A nanobody against the cyanophage Pam3 baseplate plug gp18

The target was a gp18 domain-containing protein of the baseplate plug of cyanophage Pam3, and the sequence used may represent only one domain. The site lay where a helix near the C-terminus met neighbouring strands, loops and the N-terminus, and it combined hydrophobic side chains with acidic and polar ones.

Target sequence: MQAINLNPVPNQSIAFNVDGAYWQVHLFQSLAFVCADVTRNGVALVTGVRCFVGQPLIPYSYLSEPNFGNFVFDNEVDWRNFGTSCNLFYLEKKETEQFELLRLNGGASTV

Starting nanobody: QVQLVETGGGLVQAGGSLRLSCAASGSTSSSSIVGWFRQAPGKEREFVATIFNGARYTYYADSVKGRFTISRDNGKNMVYLQMHSLKPEDTAIYYCAAFLFSRSYSDGNNFYWGQGTQVTVSS

This is the structural model for those sequences.
């Protein structure tokens, strides 16, 4: 896994290479929520997804492409705490599968 | 290097209570998600409860909701499962499991199982 360097600001766009791909992530405050746009190798995967602790940003059932990883926040999502108590991690596919086993028991999202 | 050890299992009569403990040992450096699972003889392992970093994000299987409470003490690296109103159907081996968000434990694996503790509920 890799920690993604975030700034404690309400709107930011970051670009980086991880897991053999070029990623672009836009994090922005929209009313009560931090939202995300995620692009991989120039292909938008999600737009305006609400960010919650422990919920992967990219819904695999939506995309049908399980050959890459996902992004997960490790604590309550608040832009004021980015880079301190709230950190974004890229999990490789295997790590995402391990995480999902524990979060949902491969089952219901009760977020 | 990370090891999870469950304690507090045993024999209890129906309607009784038990408290399971999960102790994490080894180097820990950041946040984790910890859960309890159980496996009855001849059945698949099933989810019981999960707790995220901090006590406010907890999730329960419907079969235990209102009877079981998961909690954690990060100062002691301990996670607890308080079980009340136990039923014979709760008889199983109980496992704790953890996912760690730290690369400090990276032998390429961030997921750890405990060895389990037996809970037996007699009628």
């Amino acid at each position: 896994m890799q920690a993604i360097n975030l700034n404690p600001v309400p709107n930011q766009s970051i670009a980086f290479n991880v897991d053999g791909a070029y990623w672009q992530v836009h994090l922005f405050q929209s009313l009560a929520f931090v939202c995300a746009d995620v692009t991989r190798n120039g292909v938008a995967l999600v737009t305006g997804v609400r960010c919650f602790v422990g919920q992967p940003l990219i819904p695999y059932s939506y995309l049908s492409e399980p050959n890459f990883g996902n992004f997960v926040f490790d604590n309550e999502v608040d832009w004021r705490n980015f880079g301190t108590s709230c950190n974004l991690f890229y999990l490789e596919k295997k790590e995402t599968e391990q995480f999902e086993l524990l979060r949902l028991n491969g089952g219901a999202s009760t977020v | 290097q990370v090891q999870l050890v469950e304690t507090g299992g045993g024999l209890v009569q129906a309607g009784g209570s038990l408290r399971l403990s999960c102790a994490a040992s080894g180097s820990t450096s950041s946040s984790s998600i910890v859960g309890w699972f159980r496996q009855a003889p001849g059945k698949e392992r099933e989810f019981v409860a999960t707790i995220f970093n901090g006590a406010r994000y907890t999730y329960y299987a419907d079969s235990v909701k209102g009877r079981f409470t998961i909690s954690r003490d990060n100062g002691k690296n301990m996670v607890y499962l308080q079980m009340h109103s136990l039923k014979p159907e709760d008889t199983a081996i109980y496992y704790c499991a953890a996912f760690l968000f730290s690369r400090s434990y990276s032998d390429g694996n961030n997921f750890y199982w405990g060895q389990g503790t037996q809970v037996t509920v007699s009628s």

Residues were numbered sequentially along each chain, without an antibody numbering scheme. All structures and effects described here came from computational prediction, and none was measured. Each trial was compared with the best design up to that point, called the baseline, and every substitution was in the binder.

In the starting model, the binder's CDR3 placed F99, F101 and F111 against the target helix and strands, while I33 of CDR1 and F37 of the framework also met the helix. From CDR2, F52 and Y57 covered target V53, and R56 formed a salt bridge with target E76.

When R56H, N110M and F111L were introduced in the first trial, the predicted complex was about as tight as before. H56 lost the salt bridge to target E76. In CDR3, M110 still lay against target M1 but exchanged a hydrogen bond to E95 for packing, while L111 kept the contacts with target Q98 and L102. Both also made backbone hydrogen bonds to target Q98, so gains may have offset losses. The baseline was unchanged.

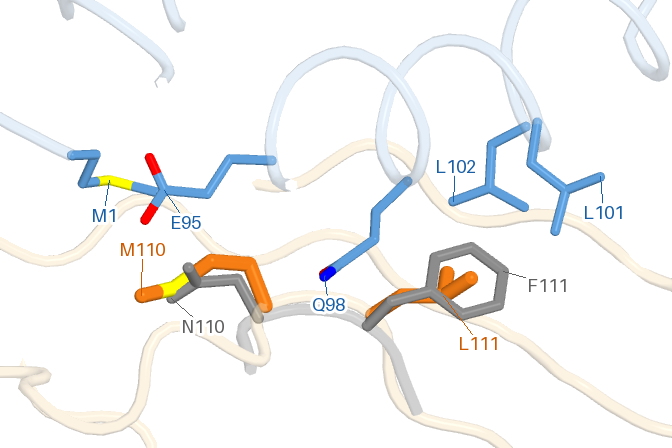
F111L and N110M beside target M1, E95, Q98, L101 and L102, with old side chains gray, new ones orange and target residues blue. Throughout, dashed lines are the polar contacts of just the one model drawn; the text follows the consensus of the predictions, so the two can differ.

What R103K and N110P produced in CDR3 was tighter predicted binding, with a shift in pose. Binder R103 had made no steady contact, whereas K103 lay against target A3, N87 and F89 and hydrogen-bonded to N87 and the backbone of G83. P110 packed on target M1 and E95, without the asparagine's hydrogen bond. Lysine may have extended the interface and proline may have stiffened the loop, but their contributions could not be separated. Both entered the baseline.

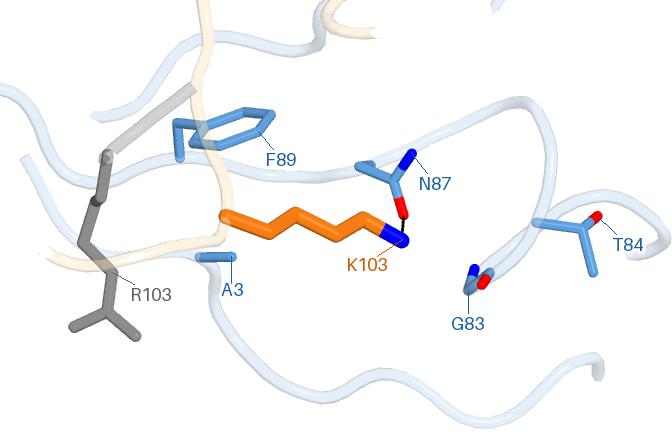
R103K near target A3, G83, T84, N87 and F89, with the earlier binder superposed on the variant's pose.

According to the prediction, F99I, F101Y and P110Y made the binder far worse at holding the target. No reliable pose emerged, so new contacts could not be assigned. In the baseline, binder F99 had touched target M1, L91, E95, Q98 and F99, and binder F101 had touched target V72, D74, F89 and F99. Removing one ring, adding a hydroxyl to the other and replacing the proline could each have disturbed this largely hydrophobic centre. The variant was set aside.

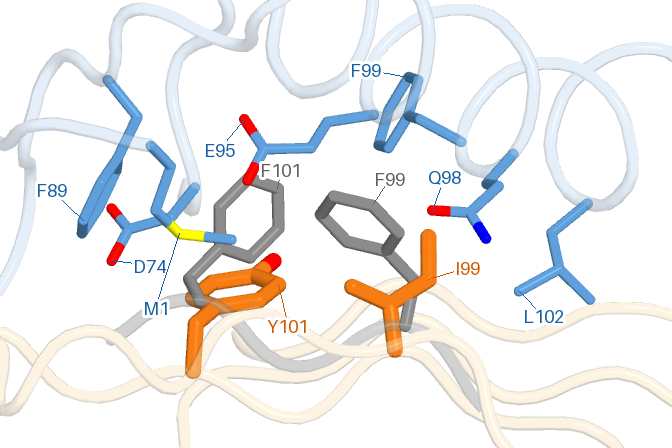
F101Y and F99I superposed on the baseline pose, with target M1, D74, F89, E95, Q98, F99 and L102.

A97I, at the base of CDR3, appeared detrimental to predicted binding. The alanine had only grazed target L102, and isoleucine packed against it. However, binder S31 lost its hydrogen bond to target D74, and binder F52 also lost touch with that residue. The extra bulk may have altered how the nanobody sat, at a cost greater than the local gain. Alanine was retained.

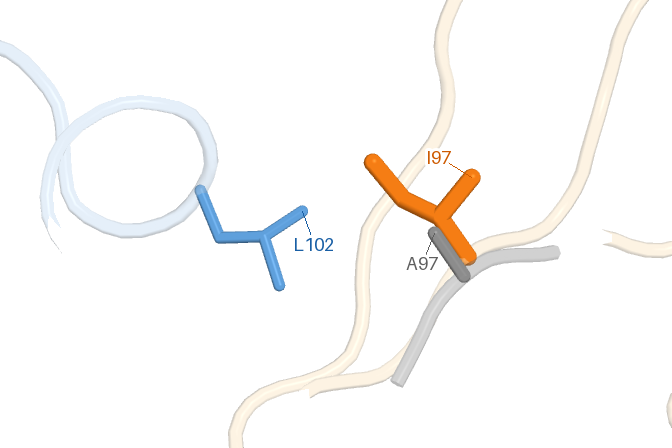
A97I beside target L102.

With T58R, A97W and P110H, predicted affinity decreased. Position 58 in CDR2 made no steady contact with either side chain. H110 added a hydrogen bond to target E95 and W97 reached target L102, but binder F37 lost its contact with L102 and binder F99 its contact with E95. This was consistent with crowding at position 97, although that substitution was not isolated. None of the three was kept.

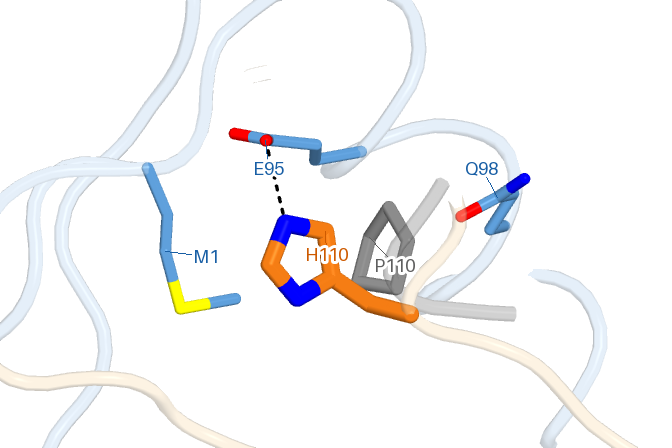
P110H with target M1, E95 and Q98.

When Y57H and T58S were introduced into CDR2, the modelled complex was essentially no different in strength. Binder Y57 had packed on target V53 and hydrogen-bonded to E76, whereas H57 packed on both without that bond. Position 58 again made no steady contact. A smaller ring seemed adequate here, and the baseline stood.

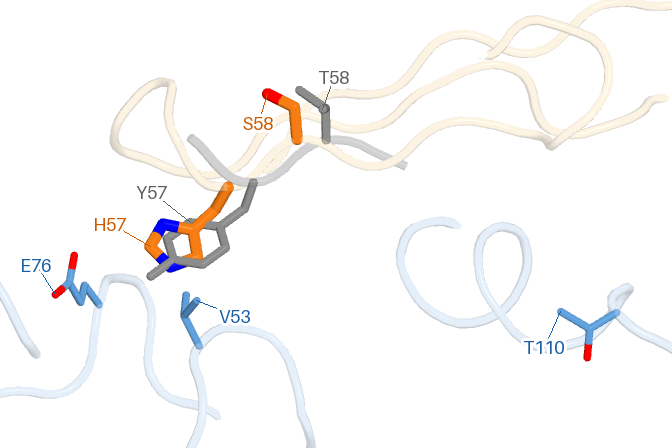
Y57H and T58S with target V53, E76 and T110.

What S102N, K103R and F111W produced was much weaker predicted binding. Position 102 remained marginal to target M1 and F89. Arginine at 103 kept a hydrogen bond to target N87 and packing on F89, but lacked the lysine's contacts with A3 and G83. W111 reached target L101 as well as Q98 and L102, while binder N109 lost its hydrogen bond to Q98 and binder F99 moved off E95. The larger side chains may have unsettled CDR3, and the variant was dropped.

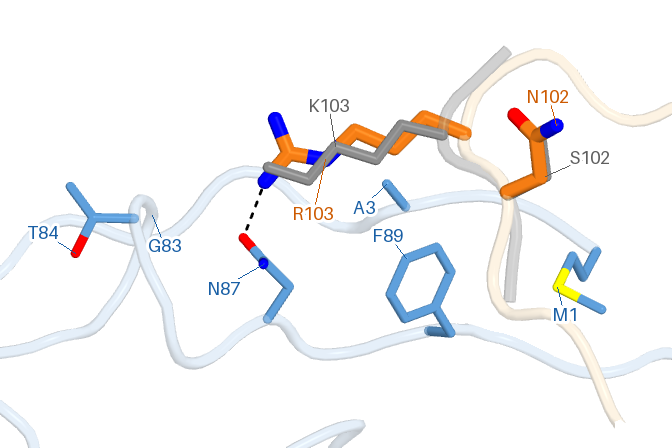
K103R and S102N with target M1, A3, G83, T84, N87 and F89.

According to the prediction, G54N made the binder better at holding the target. This CDR2 glycine had made no steady contact, and the asparagine only brushed target N75 and E76, while binder F52 lost contact with target D74. A small amide plausibly suited this polar loop, but such light contacts did not fully explain the gain. G54N was carried forward.

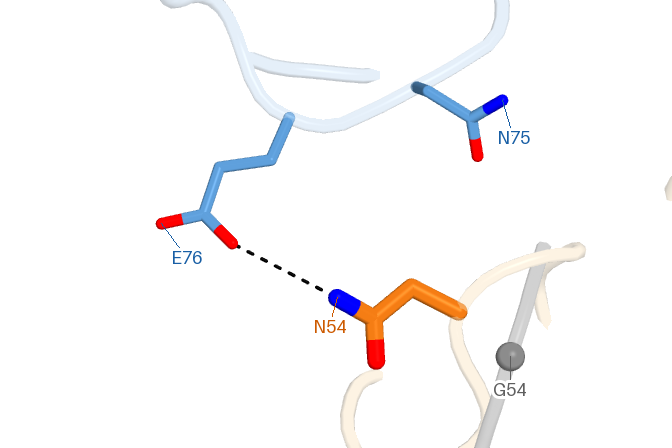
G54N beside target N75 and E76.

Y57F, A98V and F99L appeared highly detrimental to predicted binding. F57 still packed on target V53, and V98 lost the alanine's faint contact with target L102. The largest change in contacts was at binder position 99, where leucine touched only target F99 and no longer reached M1, L91, E95 or Q98. Leucine may have been too small for the space, though the other substitutions could have contributed. The baseline was kept.

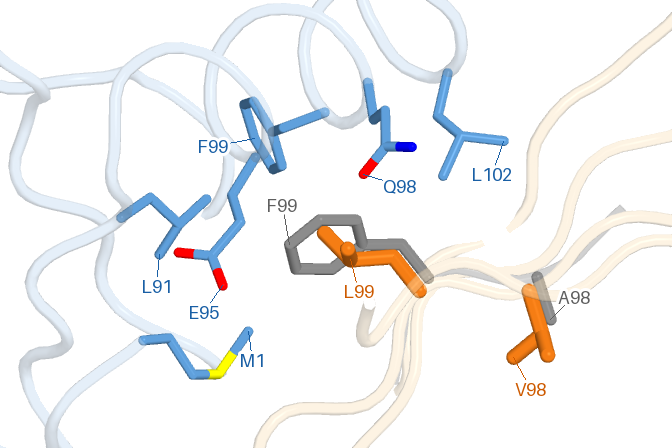
F99L and A98V with target M1, L91, E95, Q98, F99 and L102.

With F52W, R56N and G108Y, predicted affinity stayed about level. W52 kept target V53 and G54 and spread onto target D74, F99 and L104. N56 gave up the salt bridge to target E76, and Y108 in CDR3 made no steady contact where glycine had grazed target E95. Broader packing may have balanced the lost charge pair, or neither may have mattered much. The substitutions were not adopted.

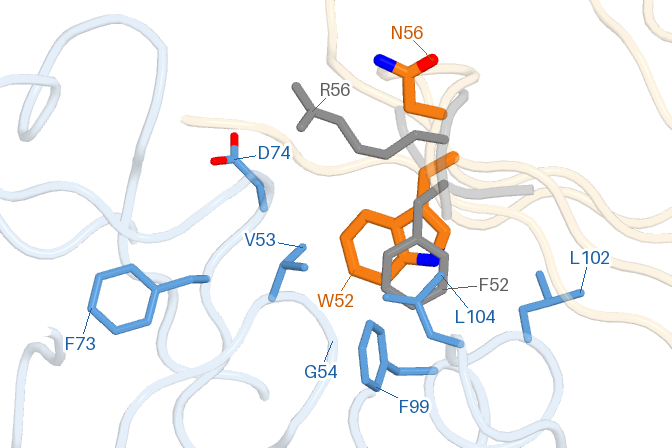
F52W and R56N with target V53, G54, F73, D74, F99, L102 and L104.

When G108H was introduced alone, the predicted complex was neither tighter nor weaker. Histidine, like glycine, had only marginal contact with target E95. The position seemed to lie at the rim of the interface, where a ring could be accommodated without benefit, and glycine remained in the baseline.

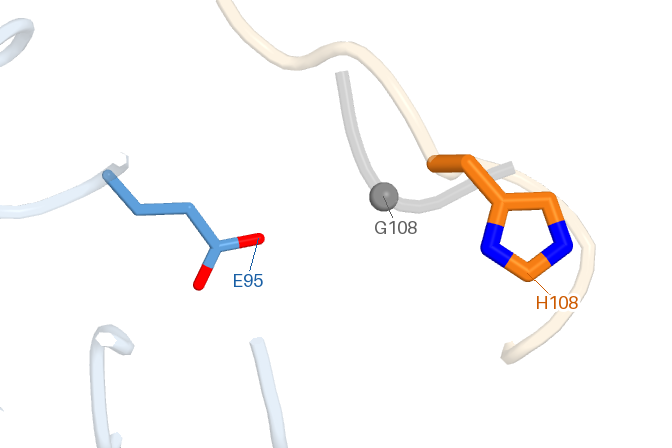
G108H beside target E95.

What L100Y, F101L and F111L produced was weaker predicted binding. Position 100 stayed at the fringe of target M1. L101 in the binder kept target D74 and F89 and gained L91, but lost V72 and F99. Binder L111 lost the contact that phenylalanine had by then made with target L101, and binder S31 lost its hydrogen bond to target D74. Since F111L had featured in a neutral trial, suspicion fell more on F101L, without proof. The variant was discarded.

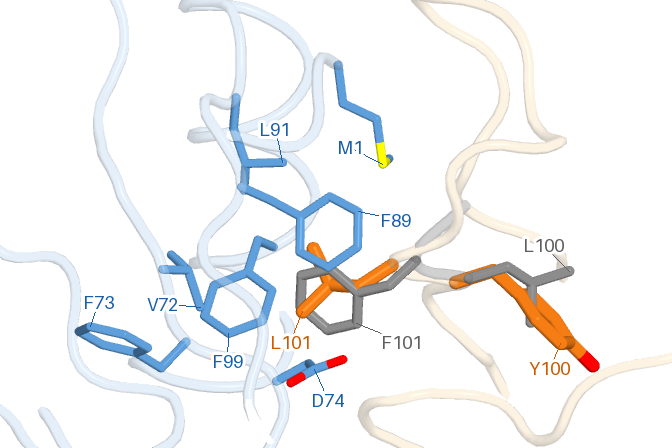
F101L and L100Y with target M1, V72, F73, D74, F89, L91 and F99.

According to the prediction, F52I, N53E and Y59P in CDR2 left the binder worse at holding the target. I52 kept target V53 but lost G54, and binder Y57 also came away from V53. E53, replacing an asparagine with no steady contact, brought a negative charge close to target D74 and N75. P59 lost a faint contact with target L104. Reduced packing, repulsion from the aspartate and backbone strain from proline were all possible causes, and the baseline stood.

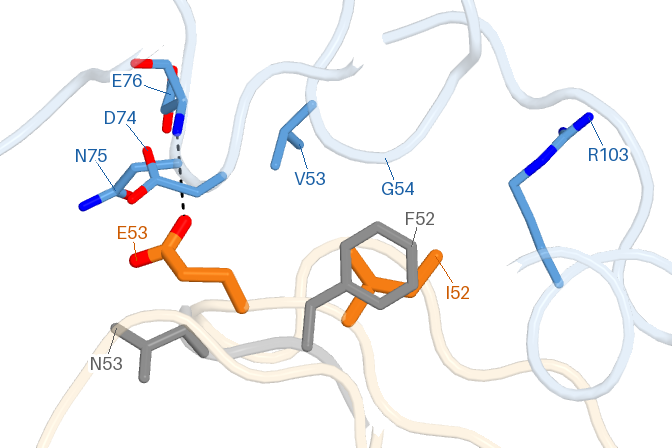
F52I and N53E with target V53, G54, D74, N75, E76 and R103.

F99M alone appeared detrimental to predicted binding. Methionine preserved the contacts with target M1, E95, Q98 and F99 but did not reach L91, and binder K103 lost its packing on target F89. A flexible hydrophobic chain seemed to fill this space less well than a flat, rigid ring. Phenylalanine was retained.

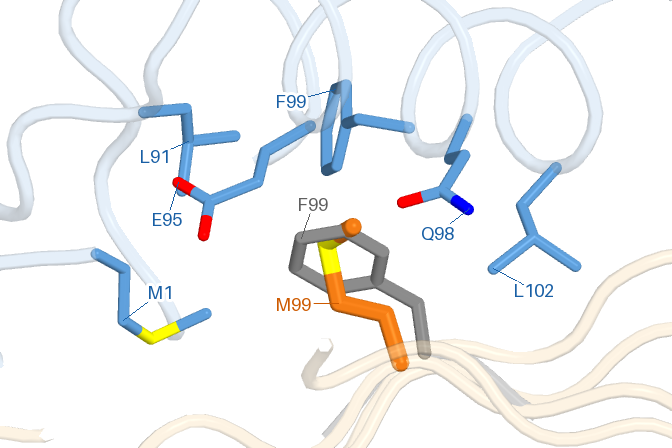
F99M with target M1, L91, E95, Q98, F99 and L102.

With I33V, L100F and K103L, predicted affinity increased. V33 kept the isoleucine's contacts with target F99 and L102, and F100 remained marginal to target M1, against which binder S102 now packed. L103 lay on target N87 and F89, having lost the lysine's hydrogen bonds and its contact with A3. Those bonds were therefore dispensable in this setting, and a nonpolar side chain may have suited the ring of F89, although no substitution could be credited alone. All three joined the baseline.

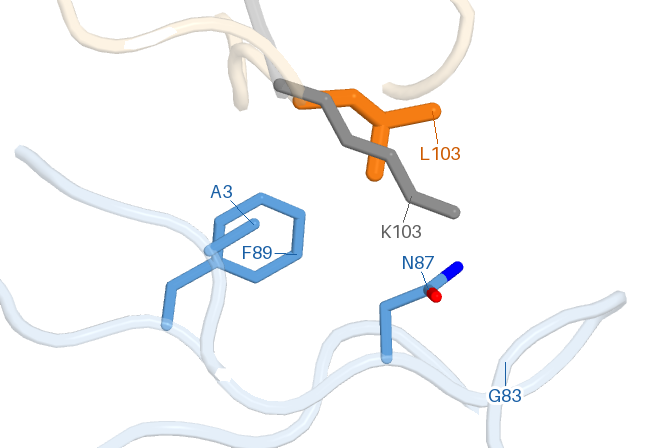
K103L with target A3, G83, N87 and F89.

When S102H and F111V were introduced, the predicted complex was far weaker. H102 only skimmed target M1, where serine had packed. V111 kept target Q98 and L102 but lost L101. The disturbance spread, as binder V33 lost target F99 and binder F99 lost target E95 and Q98. This suggested a looser seat on the helix, to which either substitution could have contributed. Neither was kept.

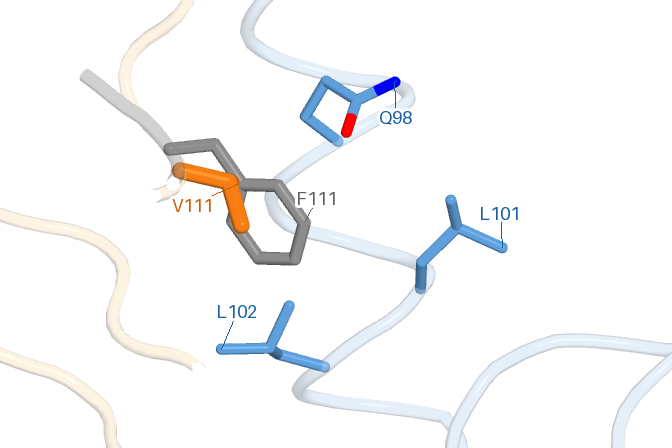
F111V with target Q98, L101 and L102.

What F99S produced was much weaker predicted binding, and the model no longer settled on a credible pose. A small polar serine presumably could not replace the ring's packing against target M1, L91, E95, Q98 and F99. Together with F99M, this single substitution showed how much the modelled interface depended on that phenylalanine, which stayed in the baseline.

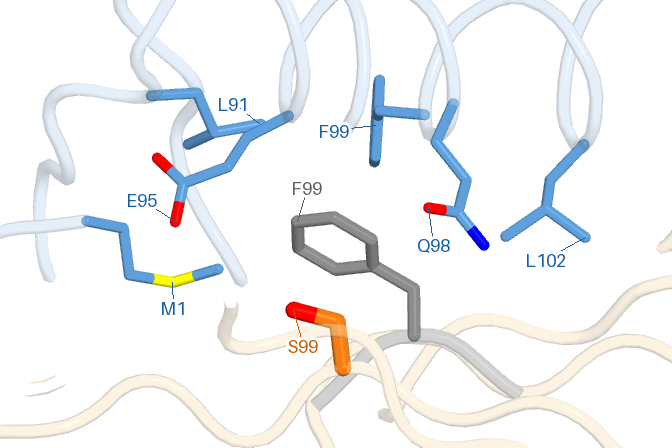
F99S with target M1, L91, E95, Q98, F99 and L102.

The best design overall was thus that of the fifteenth trial, which differed from the start by I33V, G54N, L100F, R103L and N110P. Its predicted binding was far better than that of the starting nanobody, and its interface was modelled with confidence. In this model, binder N54 formed a hydrogen bond to target N75.

Final nanobody: QVQLVETGGGLVQAGGSLRLSCAASGSTSSSSVVGWFRQAPGKEREFVATIFNNARYTYYADSVKGRFTISRDNGKNMVYLQMHSLKPEDTAIYYCAAFFFSLSYSDGNPFYWGQGTQVTVSS

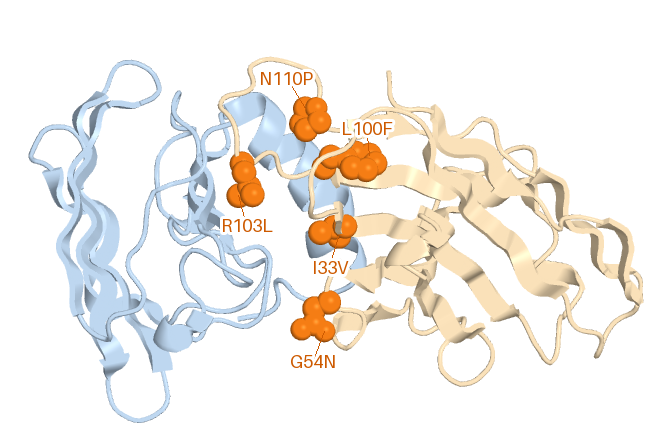
The whole final complex, with the target pale blue, the binder pale orange and side chains differing from the start as orange spheres.

The predictions favored a binder built around aromatic packing on the target helix and adjoining strands. The clearest requirement was phenylalanine at binder position 99, spanning target M1, L91, E95, Q98 and F99. On less direct evidence, they also favored F101 against target V72, F89 and F99, F111 against target Q98, L101 and L102, and an aromatic residue at 52 over target V53 and G54. Around this centre, the preferred designs had valine at 33, leucine at 103 against target F89, proline at 110 beside target M1 and E95, and asparagine at 54 facing the polar loop, although only the last was tested alone.

Positions 56 to 58 and 108 appeared more tolerant, and the salt bridge to target E76 could be lost in combinations that left predicted binding level. The predictions argued against replacing the ring at 99 or adding bulk at 97. More tentatively, they discouraged a larger residue at 102, valine or tryptophan at 111, and an acidic side chain near target D74. Added contacts did not by themselves improve predicted binding, particularly when existing ones were displaced.